Mutating a minibinder against a MoaD/ThiS family protein

The target was a MoaD/ThiS family protein from a Euryarchaeota archaeon.

Target sequence: MRLRRRRRSHRPSRPWTHTSQGGPMVRIVVASPIAVATRGEREFEVDFQGTLRDLFDVVTTKYGSQFQQRILEADGALRRFVNVYVNGEDARFLAGLDTPIARDATVDLLPAISGG

Starting binder sequence: QDDDDDEALTIKDLERVFENFEDWVDEHAGDSRRARRLKRRFRRDMRKIRDRFKQTARDRRLTRRQRNQRLSQLEDQLFDLLWYYYLRFQRLR

This is the structural model for those sequences.
């Protein structure tokens, strides 16, 4: 366990512990409206290494192009009312779609708060 | 044909989507008068989409391509509607 508490900002719901399953897997958690694009699965894991962009390609292959269409704009940018968090940090303040994803990362997809 | 359309949600997938969203609503919306009214509207709208989905999925007069296209349009409507209600329920706090 590398670090238990960090700061006052948003955190993942659970810190990483030695009780993690098997080898490293990227865990994806989606808010309920987004689960339309993942066959109703709110949480799933993929064996993955690469950027957030590459991760979305893998997820799109798993669930179909409608996942990409609902999460990305036609030009490849994130839809403005989707927030993506990598290990609790907003990817917009990282490298966006070019953000490297660690093998044991958690990626959260949430609607943005602003109205649309 | 194989690259034209993604496969539409099954009825089982659809019910999972509804169940997950209803659970989230129960966790988030509380039980105020406004929350109960919004839940009633939400459930009415979801029932309409569920009924249309089932009718379309069972319609033997449609070709497979026609069925998948119409179900995909219903999935788009479902996505937009769930997004609308998600934001509405979040604002109730």
């Amino acid at each position: 366990m590398r670090l238990r508490r960090r700061r006052r900002s948003h955190r993942p719901s659970r810190p990483w512990t030695h009780t993690s399953q098997g080898g490293p897997m990227v865990r994806i958690v989606v808010a309920s409206p987004i689960a339309v694009a993942t066959r109703g699965e709110r949480e799933f894991e993929v064996d993955f290494q690469g950027t957030l962009r590459d991760l979305f390609d893998v997820v799109t292959t798993k669930y179909g192009s409608q996942f990409q269409q609902r999460i990305l704009e036609a030009d490849g940018a994130l839809r403005r009312f989707v927030n993506v968090y990598v290990n609790g940090e907003d990817a917009r303040f990282l490298a966006g779609l070019d953000t490297p994803i660690a093998r044991d990362a958690t990626v959260d997809l949430l609607p943005a708060i602003s109205g649309g | 044909q194989d690259d034209d359309d993604d496969e539409a949600l099954t009825i089982k997938d659809l019910e999972r989507v509804f169940e997950n969203f209803e659970d989230w609503v129960d966790e988030h919306a509380g039980d105020s008068r406004r929350a109960r009214r919004l839940k009633r509207r939400f459930r009415r709208d979801m029932r309409k989409i569920r009924d249309r989905f089932k009718q379309t999925a069972r319609d033997r007069r449609l070709t497979r391509r026609q069925r998948n296209q119409r179900l995909s349009q219903l999935e788009d409507q479902l996505f937009d509607l769930l997004w609308y209600y998600y934001l509405r329920f979040q604002r109730l706090r």

Every structure and binding outcome here is a prediction from a modeled interface, and none was measured.

1. L9K+E75D+Y86R vs. the starting baseline: predicted to be much weaker. The variant could not be placed reliably on the target. Binder L9, in a loop, had rested against target R39. On helix 4, E75 had grazed target V36, Q66 and R70, and Y86 had covered target A31, P33 and P111. Putting positive charges beside an arginine and over a nonpolar patch was plausibly costly, but the three mutations could not be judged separately.

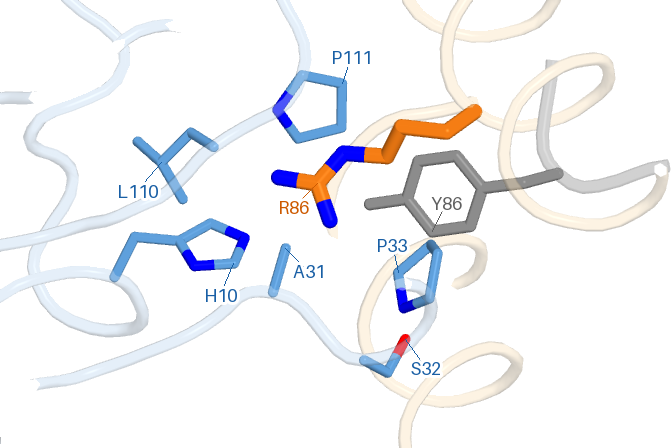
Y86R near target A31, P33 and P111, with the old side chain in gray, the new one in orange and target residues in blue. Throughout, dashed lines are the polar contacts of just the one model drawn; the description keeps to bonds found in a majority of the models.

2. Binding was evaluated for V17M+F21T, both on helix 2, which hurt predicted binding. V17 had leaned on target V36, and the longer methionine also reached target A35 and G40. F21 had lain over target S32 and P33, whereas threonine only made a hydrogen bond to S32. The new contacts may not have repaid the loss of an aromatic ring against proline, though either mutation could have been responsible.

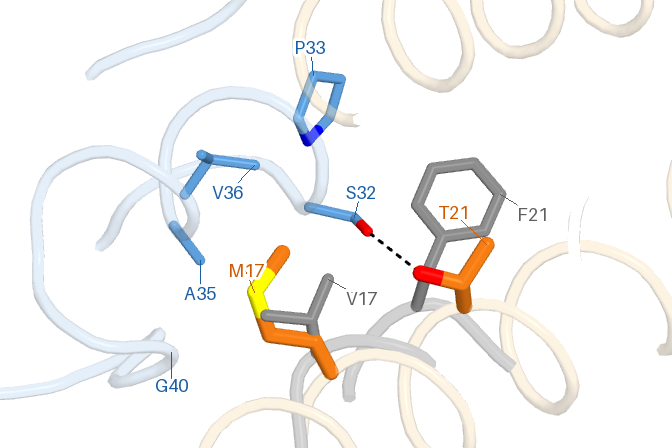
V17M and F21T with target S32, P33, A35, V36 and G40.

3. V17A, applied to this binder, yielded a far looser predicted binder of the target. The model no longer settled on a dependable complex. Alanine lacks the two methyl groups with which valine had met target V36, so this small hydrophobic contact appeared to be important for seating helix 2.

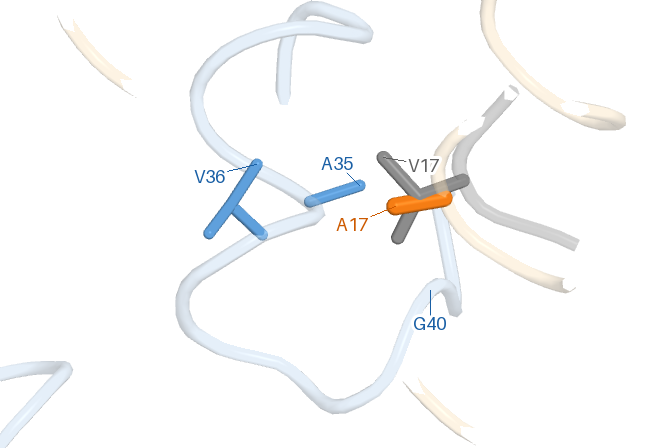
V17A beside target A35, V36 and G40.

4. Grafting D6Q+E75Q+L87Y onto the baseline left its predicted grip on the target about the same. On helix 1, Q6 gave up the hydrogen bond that D6 had made to target S65. Q75 brushed target V36, Q66 and R70 just as glutamate had. On helix 4, L87 had only skimmed target I113, while Y87 lay against target P111. A small loss and a small gain may have canceled. The mutations were not kept.

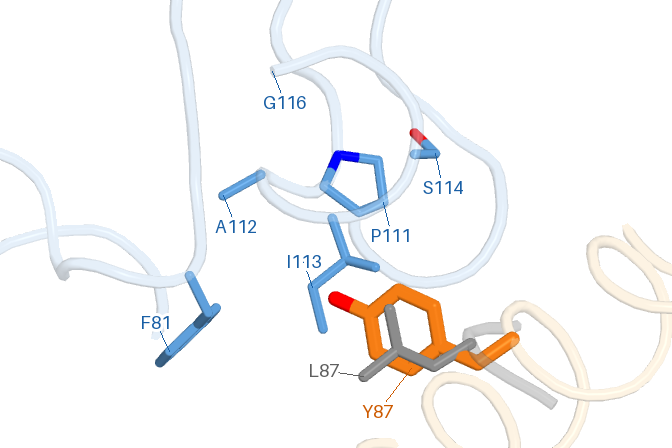
L87Y near target P111, A112 and I113.

5. V17L+F21G+L82K vs. the baseline: much weaker in the prediction. No credible binding arrangement emerged. Binder V17 had touched target V36, F21 had covered target S32 and P33, and L82 had met P33 from helix 4. Removing the ring and bringing a charge up to the same proline probably undermined this hydrophobic cluster, and glycine also tends to destabilize helices. The part played by V17L was unresolved.

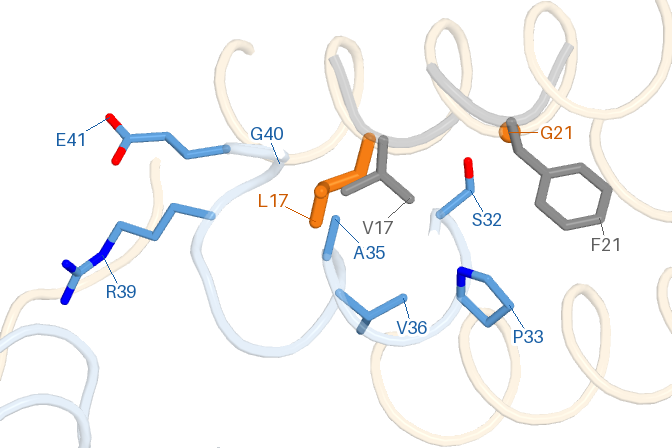
V17L and F21G laid onto the earlier design's pose, with target S32, P33, A35 and V36.

6. Binding was evaluated for R16F+D76E, which badly hurt predicted binding. The binder's position on the target became uncertain. R16, on helix 2, had donated a hydrogen bond to the backbone of target R39 and lain against target G40. Phenylalanine cannot make that bond. D76, on helix 4, had formed a salt bridge with target R70, and glutamate kept the charge but lengthened its reach. Either change could have disturbed a polar anchor.

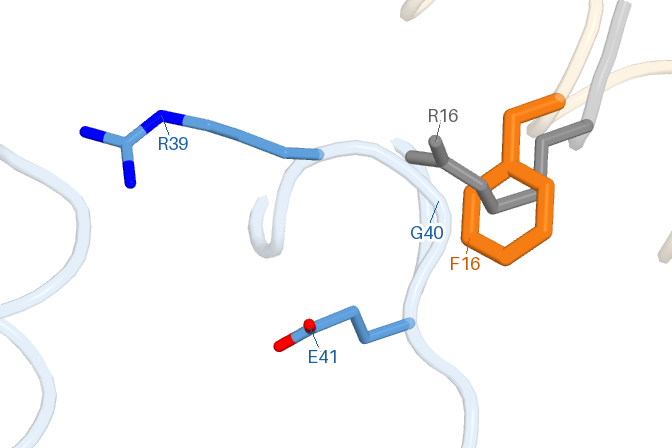
R16F beside target R39, G40 and E41.

7. L87I, applied to this binder, yielded a binder predicted to be roughly equivalent to the baseline. Leucine had made only glancing contact with target I113, and isoleucine held no consistent contact at all. Exchanging similar hydrophobic side chains at the rim of the interface seemed to matter little here, and L87 stayed.

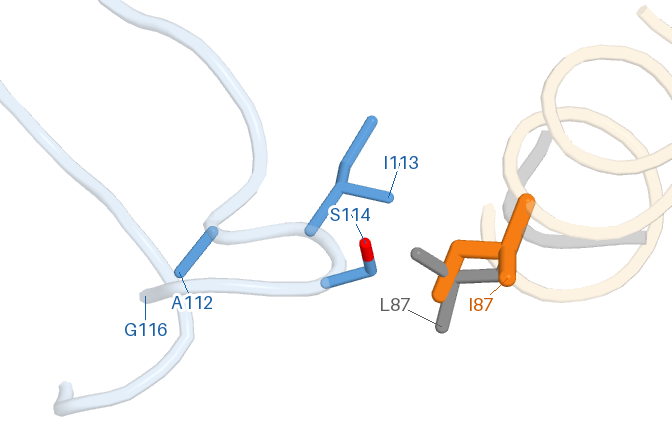
L87I near target A112, I113 and S114.

8. Grafting D13E+Q90M onto the baseline improved its predicted grip on the target. On helix 2, D13 had sat against target R39, and the longer glutamate kept that contact while adding a salt bridge. On helix 4, Q90 had scarcely reached target I113, whereas methionine settled against it, a better nonpolar match. The backbones of binder E7 and A8 also gained hydrogen bonds to target R39, and E75 gained one to target Q66. Both mutations made chemical sense, but neither was tested alone. This variant became the baseline.

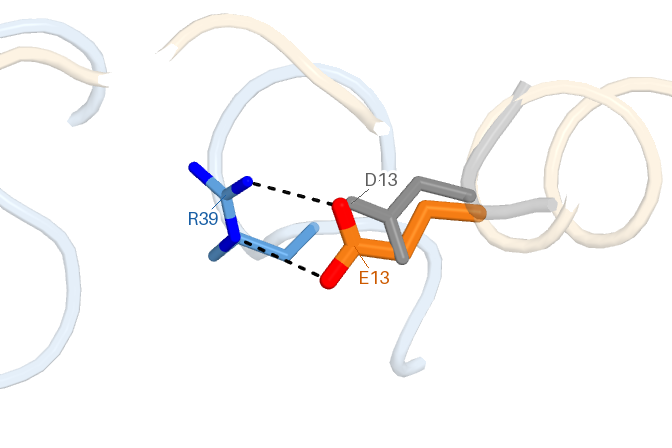
D13E with target R39.

9. A8S+E75F+F79R vs. the new baseline: predicted to be far weaker. The model found no trustworthy docked position. A8, in the loop, had bonded to target R39 through its backbone, which serine could in principle also do. E75 had hydrogen-bonded to target Q66, which phenylalanine could not. F79, on helix 4, had nestled among target V36, R70, I71 and F81. An arginine in that largely hydrophobic site, next to another arginine, was a likely liability, although its effect was not isolated.

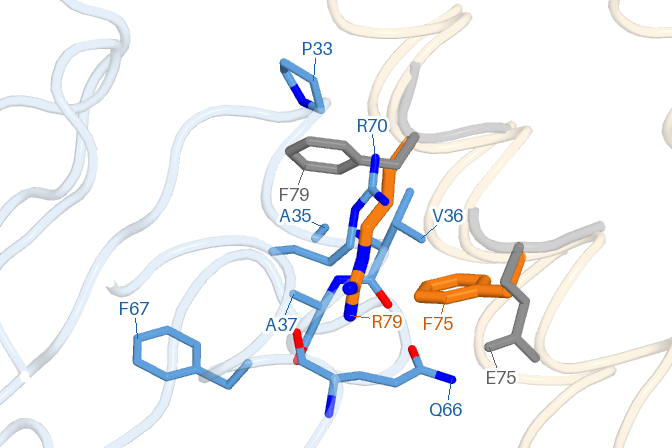
F79R and E75F laid onto the earlier design's pose, with target V36, Q66 and R70.

10. Binding was evaluated for A8L, which helped predicted binding. Leucine kept the backbone hydrogen bond to target R39 and added no side-chain contact of its own. Nearby, binder E7 took over from D6 in touching and hydrogen-bonding to target S65. The benefit may therefore have been indirect, through a shift in the binder's N-terminal segment. A8L was carried forward.

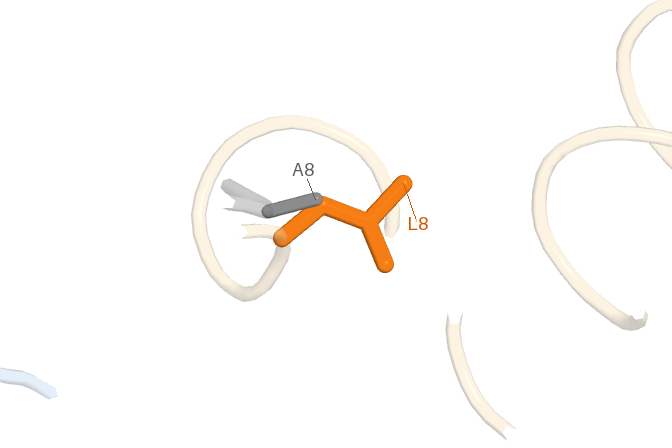
A8L, with no target residue close enough to be drawn.

11. E75Y, applied to this binder, yielded a much looser binder in the model. In the current baseline E75 only brushed target V36 and R70, and tyrosine made similarly faint contact with those residues and with target Q66. Farther away, binder L8 lost its backbone hydrogen bond to target R39. The local contacts did not explain so large a drop.

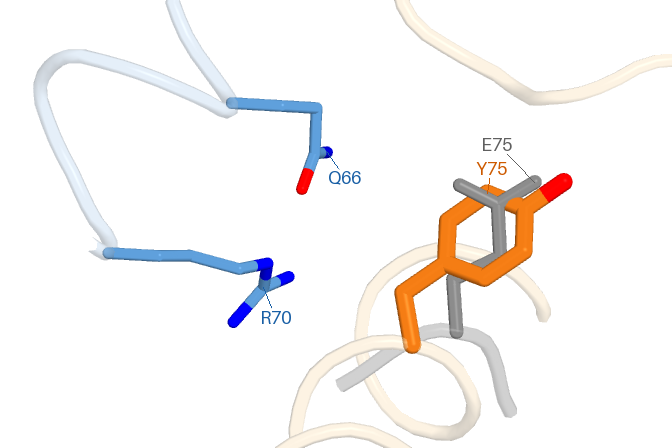
E75Y beside target Q66 and R70.

12. Grafting E19S+N20D+L87I onto the baseline tightened its predicted grip on the target. Position 19, on helix 2, had no lasting target contact before or after. D20 lost the hydrogen bond from N20 to the backbone of target G40 but stayed against target R42, where a negative charge was plausibly welcome. L87 had skimmed target P111, A112 and I113, while I87 now rested on I113.

Elsewhere, binder V17 reached target A35, the F21 backbone bonded to target S32, and Y86 reached target I113, while W83 left target P33. This suggested a modest reseating of the binder. L87I alone had been neutral on the starting design, and the gain could not be assigned to any one mutation. All three entered the baseline.

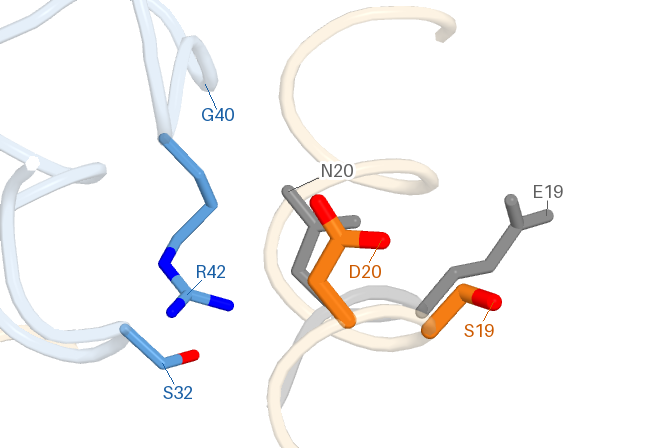
N20D and E19S with target S32, G40 and R42.

13. E75A vs. the updated baseline: much weaker by prediction. Alanine grazed target V36 and R70 as glutamate had, yet the hydrogen bonds from the binder L8 backbone to target R39 and from binder R91 to target S114 both disappeared. Since a larger and a smaller side chain had each fared badly, and glutamine had been tolerated in variant 4, a long, flexible polar side chain seemed to suit position 75. Its direct contacts did not show why.

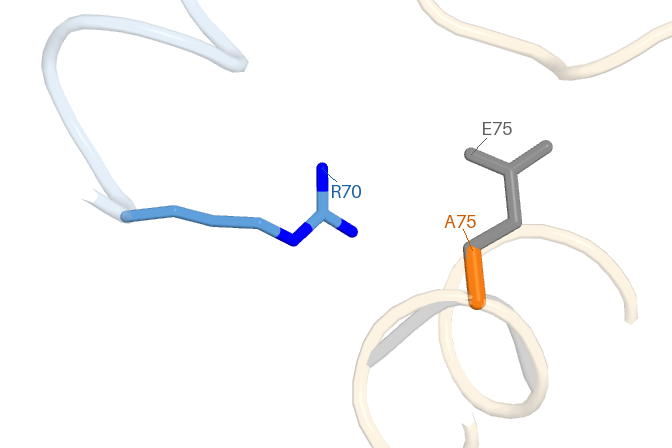
E75A near target R70, with the old binder laid onto the new pose.

14. Binding was evaluated for V17W+L78M, which severely hurt predicted binding. The complex could no longer be modeled with confidence. V17 had fitted against target A35 and V36, and L78 had met V36 from helix 4. Tryptophan may have been too bulky for a site that suited valine, though a contribution from L78M could not be excluded.

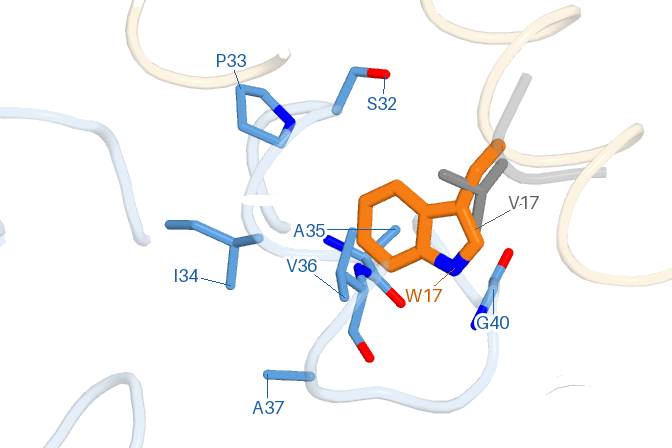
V17W laid onto the earlier design's pose, with target A35, V36 and G40.

15. L78Q, applied to this binder, yielded a looser predicted binder of the target. Glutamine still lay against target V36, so the contact survived but its chemistry changed. A polar amide was probably a poorer partner than leucine for the valine's methyl groups.

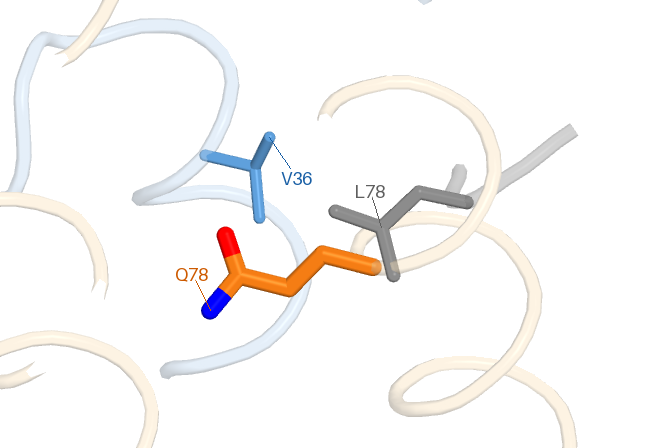
L78Q with target V36.

16. Grafting F21K+E75A+I87A onto the baseline greatly loosened its predicted grip on the target. No reliable bound structure was obtained. F21 had covered target P33 and S32, with a backbone hydrogen bond to the latter. E75 had brushed target V36 and R70, and I87 had rested on target I113. Lysine and alanine offered poorer hydrophobic surfaces at positions 21 and 87, but E75A alone had already caused a large drop, so any added cost was unknown.

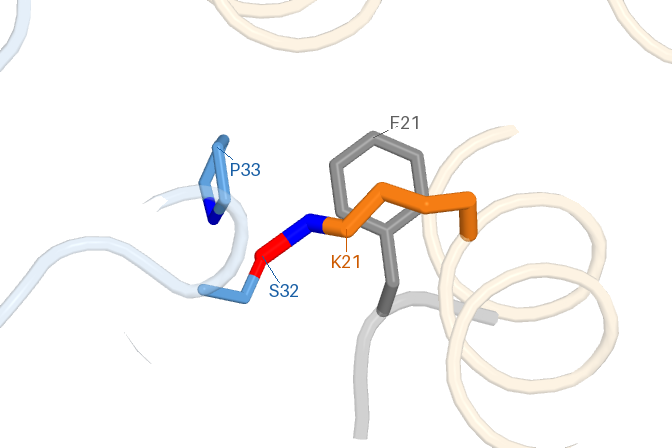
F21K beside target S32 and P33.

The best design was variant 12, which carried A8L+D13E+E19S+N20D+L87I+Q90M and was predicted to bind far better than the starting binder, with a confidently modeled interface.

Final binder sequence: QDDDDDELLTIKELERVFSDFEDWVDEHAGDSRRARRLKRRFRRDMRKIRDRFKQTARDRRLTRRQRNQRLSQLEDQLFDLLWYYYIRFMRLR

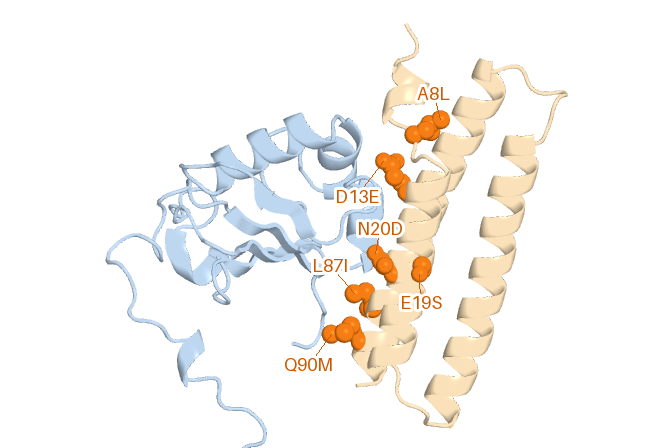
The whole final complex, with the target in pale blue, the binder in pale orange and the side chains that differ from the start as orange spheres.

Overall, the predictions favored hydrophobic side chains from helices 2 and 4 around the target's P33 to V36 stretch. Binder V17 and L78 met target V36 and had the clearest support from single mutations, which favored valine over alanine at 17 and leucine over glutamine at 78. Binder F21 and L82 covered target P33, and F79 sat among target V36, R70 and I71. W83, never mutated, lay against target I34, F81, V82 and P111. Y86 spanned target A31, P33, P111 and I113, with I87 and M90 adding nonpolar cover on I113.

Around this core, the predictions favored acidic binder residues facing target arginines: E13 at R39, D20 at R42 and D76 at R70. The binder backbone at positions 6 and 8 also bonded to target R39, with leucine preferred over alanine at 8, while binder E7 and R91 bonded to target S65 and S114.

The predictions argued against tyrosine or alanine at binder position 75, despite its slight contact, and against shrinking V17 or making L78 polar. Larger residues at 17, loss of the ring at 21, positive charges at 9, 79, 82 or 86, and R16F+D76E also appeared only in weaker variants, although those warnings came from combined mutations and were less certain.